# Designing a minibinder against a periplasmic mercury transport protein

The target was the periplasmic component of a mercuric transport protein from Alphaproteobacteria. Its binding site combined helical surface with neighbouring loops.

Target sequence: MKKLLILGTGLLVSGVGSSFAAEQKVTLSVPGMYCASCPFIVKGAISRLDGIVSVSADADLRQAVVVFEDTATSLDDILLATKNAGYESELLLADEE

Starting binder, 63 residues: SMRRELEDMKEAARKQWPEAADEAVRRLEDKYEEYGGNPDKKEAEKLMADLGPILREFLRKYQ

Folding the sequences together gives this model.
């Protein structure tokens, strides 16, 4: 009985799986995003990735909100994309939808 | 819409690089026109990805 629990019965009963829509929502801190054109550069860098559903960027808050398909890309891919564009970012909040 | 986003982007370039604004605006508009002036959703995503590097080029060059 314990072995069946380990083998993945928990995987099938996971609430995460049942609410799975292949989309995750993250809010990023982007401290370098303070110029008039900065939000567009950040959005463009993230938009190169496959599986991006939506991106918004707010220079006043210095934040970006990304909705993405976690089977196509990852938070690490998003963080790397912003870093490569010159706008290193970090996770503030993660939600799943 | 993508046209609205492009216009906002052009305005941001005018504010940020006043002496290079005409060149920046032209580069942004020319890229948009490569998509026929009416990109669909997939084209808009790729267009956004193409526009970002243009702005970054001006950021590096002019400030």

All structures and binding effects here were computed rather than measured, and may be mistaken.

At the start, binder helix 1 laid Glu5, Asp8, Met9 and Ala12 against target Phe40, while binder Gln16 hydrogen-bonded to target Ser37. Binder helix 3 covered target Phe40, Ile41, Ser47 and Arg48. Each variant was made from the best binder so far, the incumbent, and compared with it.

## Helix 3 along the target's helical face

Changing Arg56 to Leu was predicted to stabilize the complex, and the mutation was kept. Arginine had rested against target Ile41 and Ala85, whereas leucine touched only Ile41. This nonpolar patch probably suited a compact hydrocarbon better than a charged side chain.

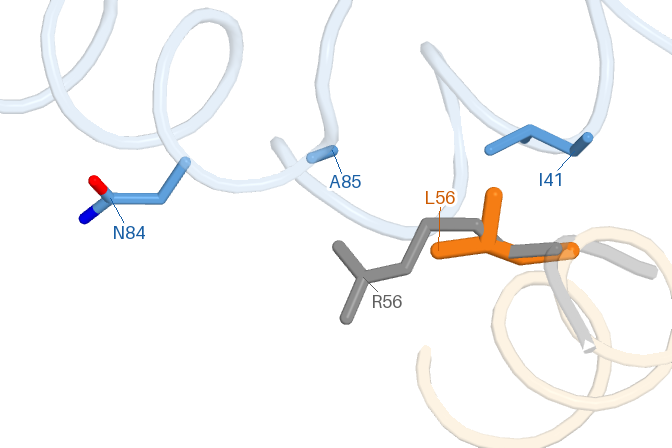
Arg56 to Leu beside target Ile41, Asn84 and Ala85, with the old side chain gray, the new one orange and target residues blue. The close-ups each come from a single predicted structure, whose polar contacts are dashed; a bond that most other predictions lack is treated as absent in the text.

Ala49 to Glu underperformed badly in silico. Alanine had sat against target Ser47 and Arg48. Glutamate kept only Arg48, forming no salt bridge, and binder Met48 lost target Lys43 and Ser47. There may have been too little room to exploit the opposite charge.

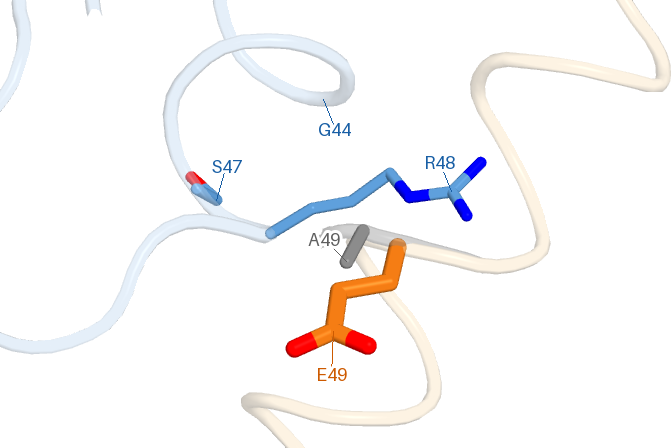
Ala49 to Glu with target Gly44, Ser47 and Arg48.

Gly52 to Phe was predicted to destabilize the complex severely. Glycine had just grazed target Phe40, Ile41 and Gly44, and with phenylalanine the binder could not be placed reliably. Glycine lets helices approach closely, which a ring probably prevented.

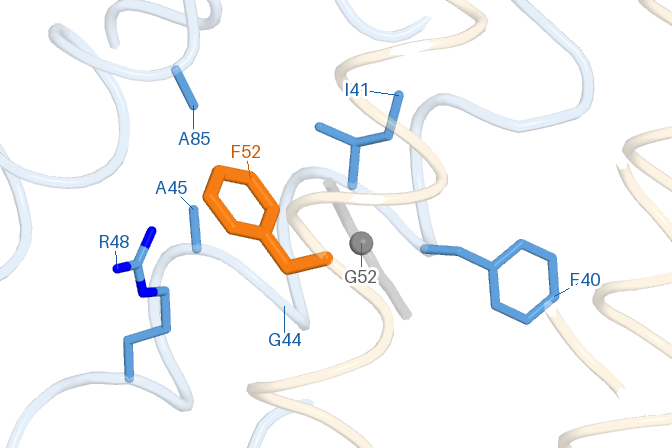
Gly52 to Phe among target Phe40, Ile41, Gly44 and Arg48.

## Around target Ser37, Phe40 and Ile41

A helix 1 variant combining Asp8 to Glu with Gln16 to Tyr greatly underperformed in silico. Asp8 had touched target Phe40, and Gln16 had met target Cys35 while hydrogen-bonding to the backbone and side chain of Ser37. No dependable binding arrangement emerged. Disruption of those bonds was plausible, but neither mutation was tested alone.

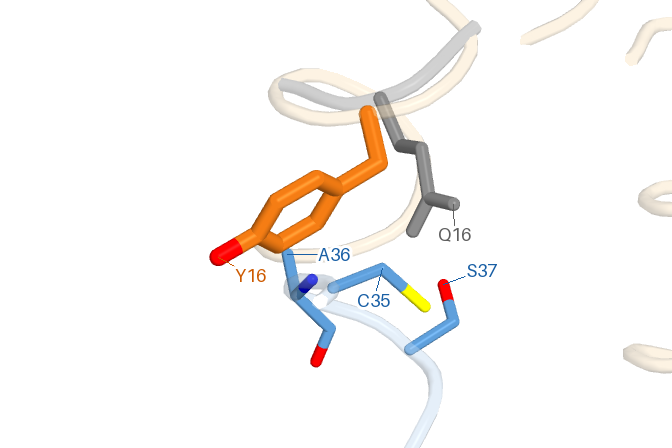
Gln16 to Tyr, overlaid on the earlier design's pose, with target Cys35, Ala36 and Ser37.

Pairing Gln16 to Val with Leu55 to Phe was also predicted to destabilize the complex sharply. Leu55, on helix 3, had lain against target Phe40 and Ile41, but the variant's placement was too uncertain to read. Valine's side chain cannot hydrogen-bond and phenylalanine adds bulk, so this result alone could not separate the two.

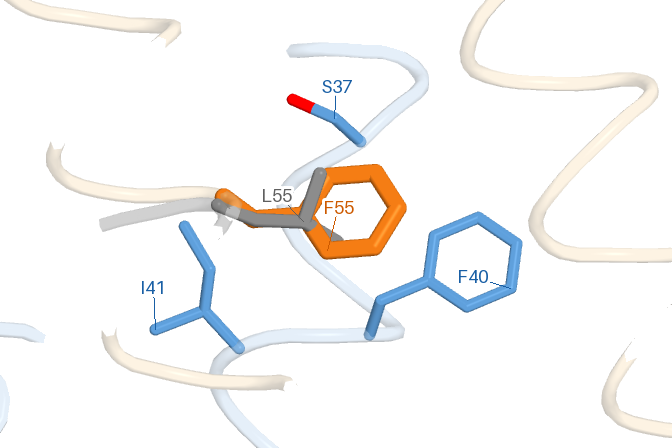
Leu55 to Phe beside target Ser37, Phe40 and Ile41.

With Leu56 to Glu, the binder underperformed in silico. Glutamate still reached target Ile41, but binder Leu59 no longer did. As with the original arginine, a charge seemed poorly matched to this hydrophobic surface.

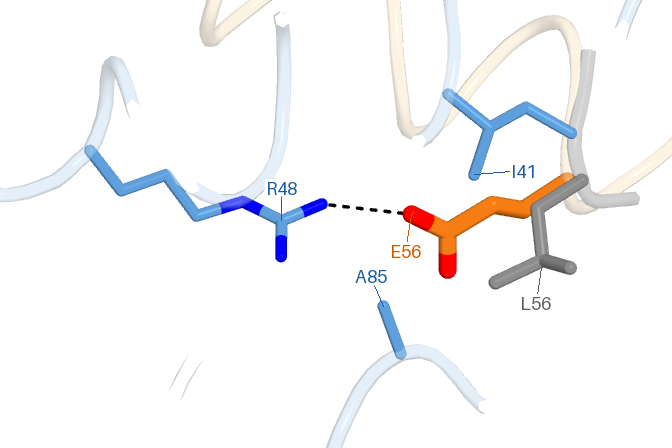
Leu56 to Glu with target Ile41, Arg48 and Ala85.

On helix 1, Ala12 to Ile was predicted to destabilize the complex. Isoleucine added target Ser37 to alanine's contacts with Ala36 and Phe40. However, binder Asp8 lost target Phe40, and binder Gln16 lost target Cys35 and its bond to the Ser37 backbone. The branched side chain apparently displaced its neighbours.

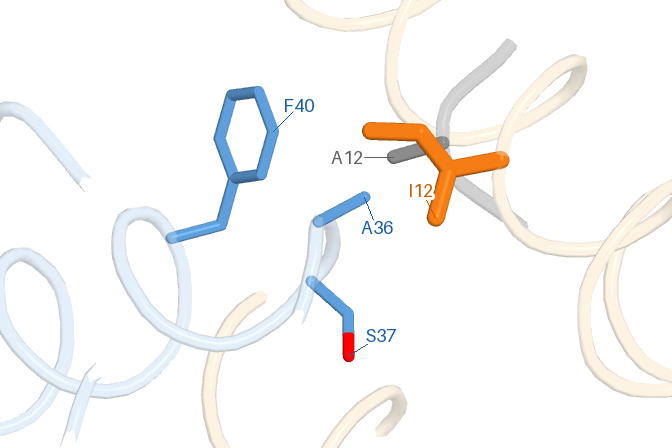
Ala12 to Ile with target Ala36, Ser37 and Phe40.

Leu56 to Phe underperformed the incumbent in silico. The ring touched target Ala85 as well as Ile41, so the contacts offered no clear explanation. Leucine's shape may have mattered alongside its hydrophobicity.

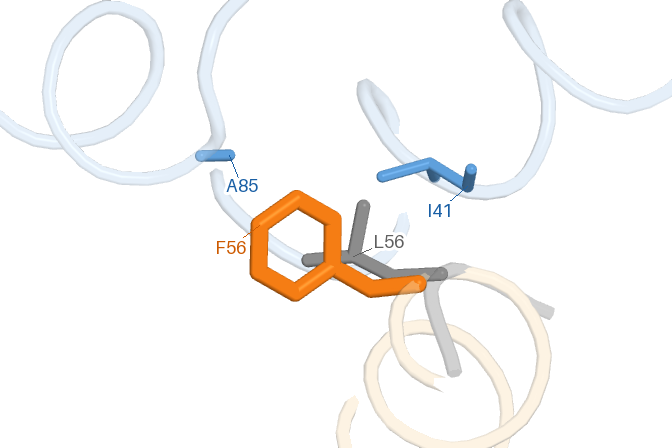
Leu56 to Phe beside target Ile41 and Ala85.

## From target Phe40 to the edge around Arg48

Ala49 to Val was predicted to destabilize the complex heavily. Valine retained target Ser47 and Arg48, but neighbouring binder Met48 came away from Ser47. That even a modest, uncharged enlargement cost so much suggested a tight space.

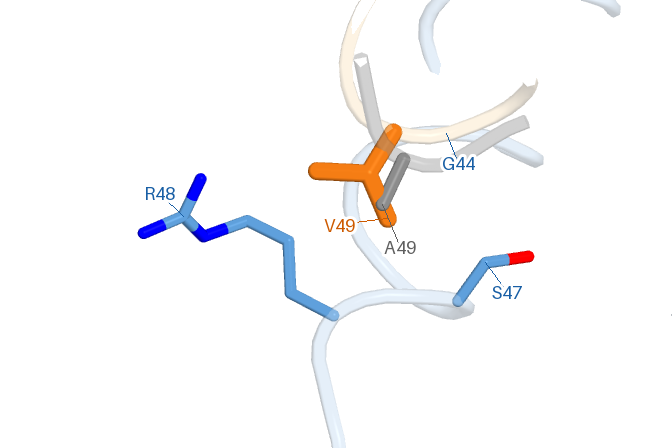
Ala49 to Val with target Gly44, Ser47 and Arg48.

Glu45 to Lys, on helix 3, outperformed the incumbent in silico and was carried forward. Glutamate had only brushed target Ser47 and Ile52. Lysine settled against both and hydrogen-bonded to the backbone of target Leu49 and Asp50. Its amino group can donate to backbone carbonyls, as a carboxylate cannot, which likely explained the gain.

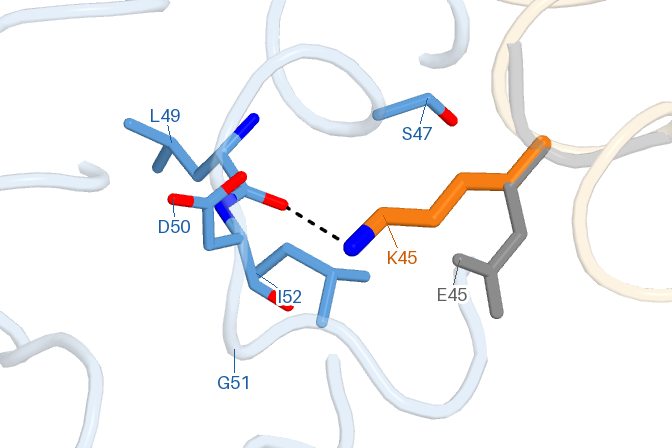
Glu45 to Lys with target Ser47, Leu49, Asp50 and Ile52.

Met9 to Phe, on helix 1, underperformed by a wide margin in silico. Both side chains met target Phe40. Binder Gln16 traded a hydrogen bond to target Ser37 for simple contact, while binder Ala12 and Lys45 lost target Ala36 and Ser47, respectively. A rigid ring in place of flexible methionine may have shifted the whole binder.

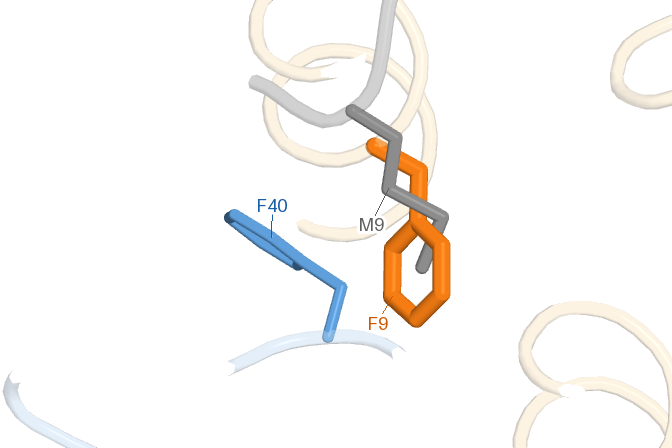
Met9 to Phe beside target Phe40.

Ala49 to Asn was predicted to destabilize the complex greatly. Asparagine kept target Arg48 but lost Ser47. Binder Lys45 gave up target Ser47 and its bond to the target Asp50 backbone, and binder Leu59 left target Ile41. Charged, nonpolar and neutral polar replacements had now all fared poorly, pointing to size as the shared problem.

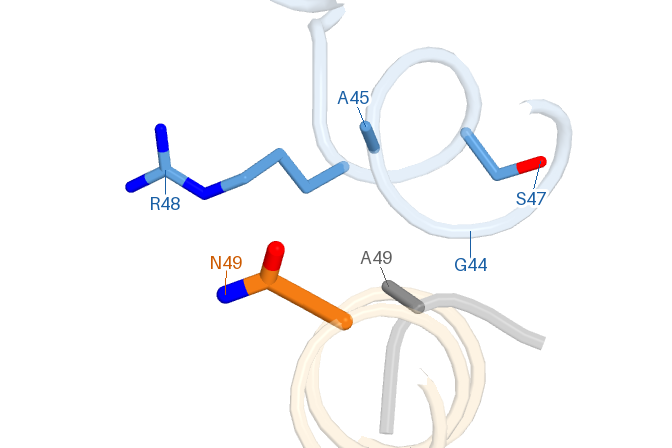
Ala49 to Asn with target Gly44, Ala45, Ser47 and Arg48.

Pro53 to Asp was predicted to stabilize the complex, giving a new incumbent. Proline had scarcely reached target Arg48, whereas aspartate formed a salt bridge with it. Binder Leu56 also gained target Ala85, although binder Lys45 and Ala49 lost target Ser47, and Lys45 lost its bond to target Leu49. The charge pair presumably outweighed those losses, and removing proline may also have helped helix 3.

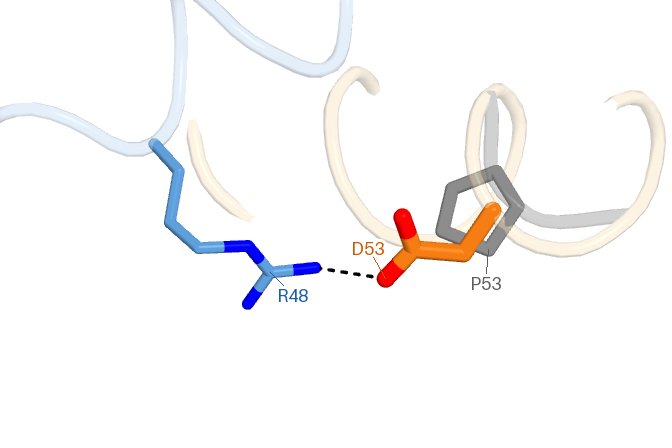
Pro53 to Asp beside target Arg48.

## The middle of helix 3

Leu55 to Phe, this time alone, performed about level with the incumbent in silico and was not kept. Either residue covered target Ser37, Phe40 and Ile41. Binder Glu5 gained target Phe40, while binder Leu56 lost target Ala85. This tolerance cast suspicion on Val16 in the earlier pair, though the binder had changed since then.

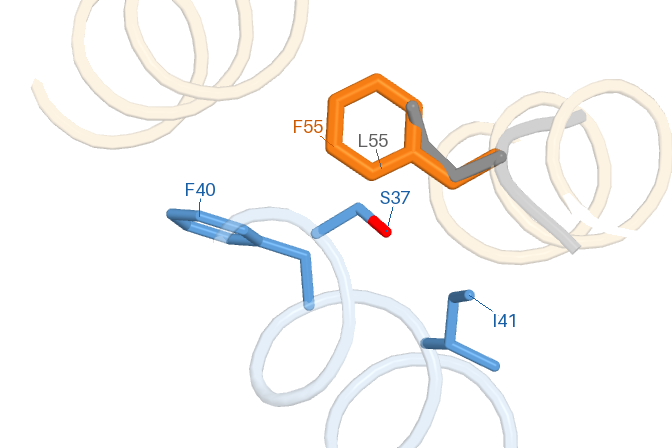
Leu55 to Phe with target Ser37, Phe40 and Ile41.

Binder Asp50 to Ala left predicted stability essentially unchanged, so aspartate stayed. Its salt bridge to target Arg48 vanished, alanine made no lasting contact, and binder Leu56 lost target Ala85. With binder Asp53 available to the same arginine, this bridge was perhaps dispensable.

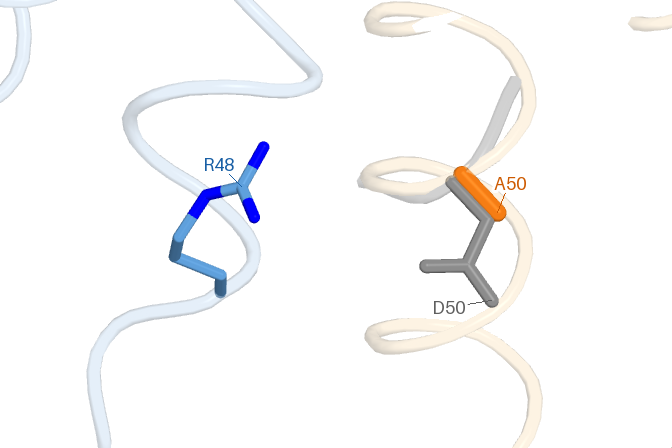
Binder Asp50 to Ala beside target Arg48.

Gly52 to Tyr underperformed drastically in silico. Where glycine had skimmed target Phe40 and Ile41, tyrosine pressed on Phe40, Lys43 and Gly44. Binder Glu5 and Leu59 picked up target Phe40 and Tyr87, respectively, but binder Lys45 lost its contact with target Ile52 and its backbone bonds to target Asp50 and Ile52. Again, a ring here seemed to wedge the partners out of position.

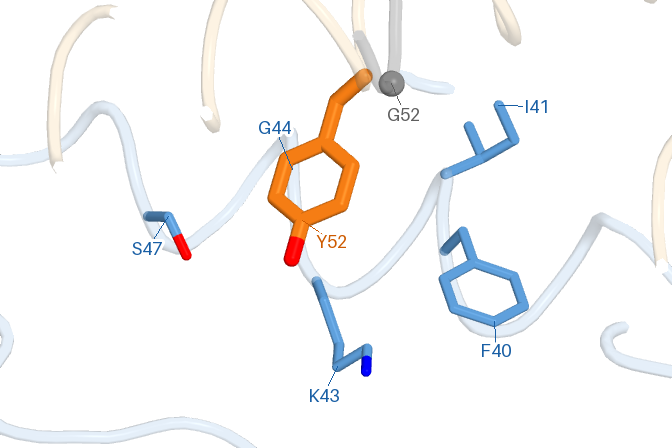
Gly52 to Tyr among target Phe40, Ile41, Lys43 and Gly44.

## Helix 1 and the flanks of the interface

Together, Ala12 to Ile and Met48 to Arg were predicted to destabilize the complex severely. Isoleucine again added target Ser37, while the helix 3 arginine kept target Ser47 but lost Lys43. Binder Leu59 gained target Cys35, but binder Glu5 lost its salt bridge to target Lys43, and binder Gln16 and Trp17 left target Cys35 and Ser37, respectively. Ile12 alone had cost less in an earlier incumbent, so arginine may have added to the damage, perhaps by repelling Lys43.

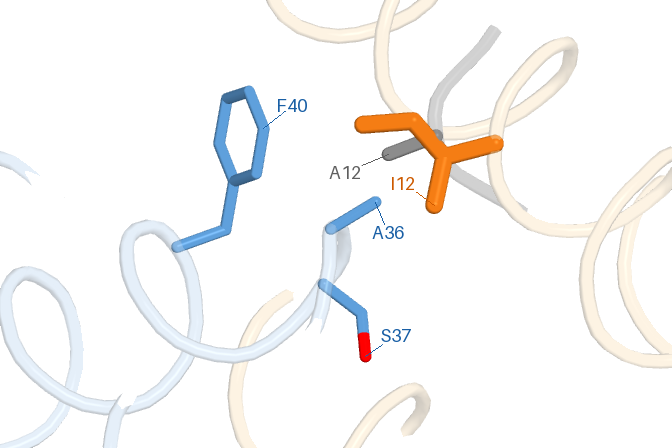
Ala12 to Ile beside target Ala36, Ser37 and Phe40.

Arg4 to Glu roughly matched the incumbent in silico and was not adopted. Neither side chain engaged the target consistently, which probably explained why reversing this helix 1 charge mattered so little.

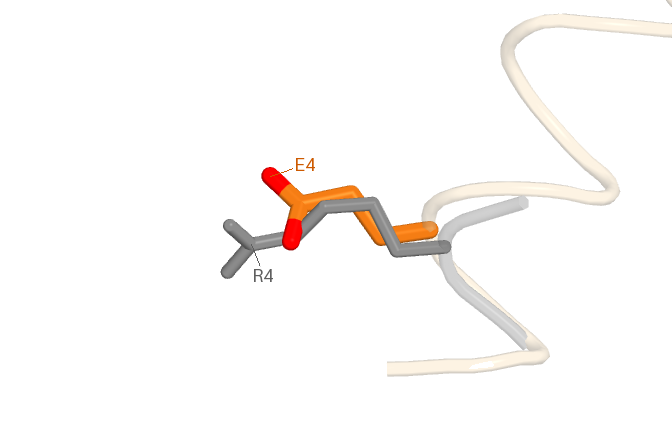
Arg4 to Glu, with no target residue near enough to draw.

The variant carrying Gln16 to Glu and Leu59 to His outperformed the incumbent in silico and replaced it. Glutamate, similar in shape to glutamine, preserved the contact with target Cys35 and the bonds to Ser37, though not one to the Ala36 backbone. On helix 3, histidine stayed against target Ile41 and added a hydrogen bond to Tyr87, which leucine's side chain could not offer. Binder Arg60 also bonded to the backbone of target Asn84. The new bonds may have driven the gain, but neither mutation could be credited separately.

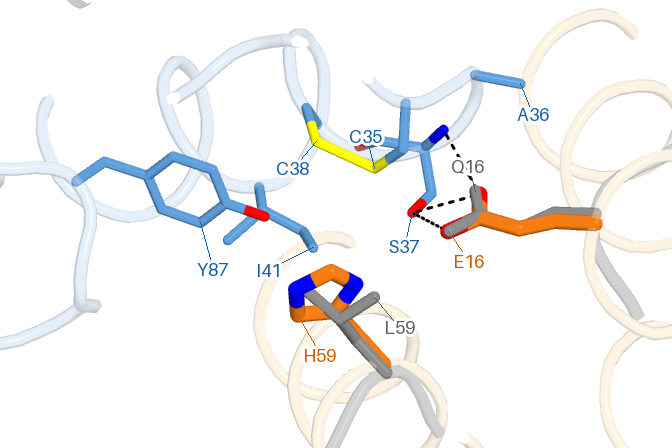
Gln16 to Glu and Leu59 to His with target Cys35, Ser37, Ile41 and Tyr87.

## The interface as a whole

The best design combined Gln16 to Glu, Glu45 to Lys, Pro53 to Asp, Arg56 to Leu and Leu59 to His. It far outperformed the start in silico, with a confidently modelled interface.

Final sequence: SMRRELEDMKEAARKEWPEAADEAVRRLEDKYEEYGGNPDKKEAKKLMADLGDILLEFHRKYQ

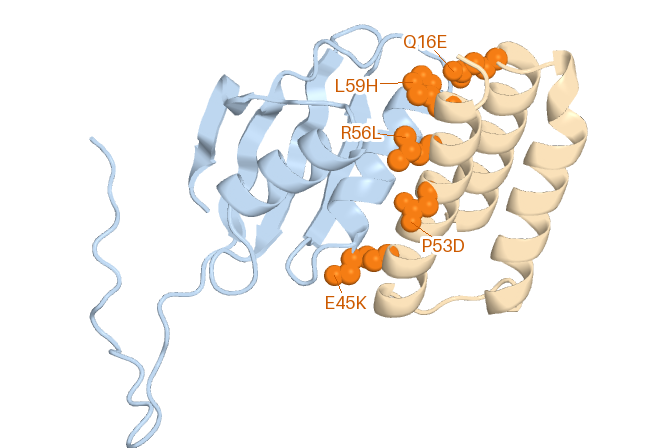
The final complex, with the target pale blue, the binder pale orange and side chains that differ from the start as orange spheres.

The predictions favored a snug hydrophobic centre over target Phe40 and Ile41, with flexible Met at binder position 9, Leu or Phe at 55, and Leu at 56. Around it they favored polar partners: binder Lys45 for the backbone near target Ile52, binder Asp53 for target Arg48, and a glutamine-sized hydrogen-bonding residue at binder position 16 for target Ser37. Binder His59, reaching target Tyr87, was supported only together with Glu16.

They disfavored a charge or a ring at binder position 56, a ring at 9, and added bulk at binder Ala12, Ala49 or Gly52, where the smallest side chains appeared to let both helices sit close to the target.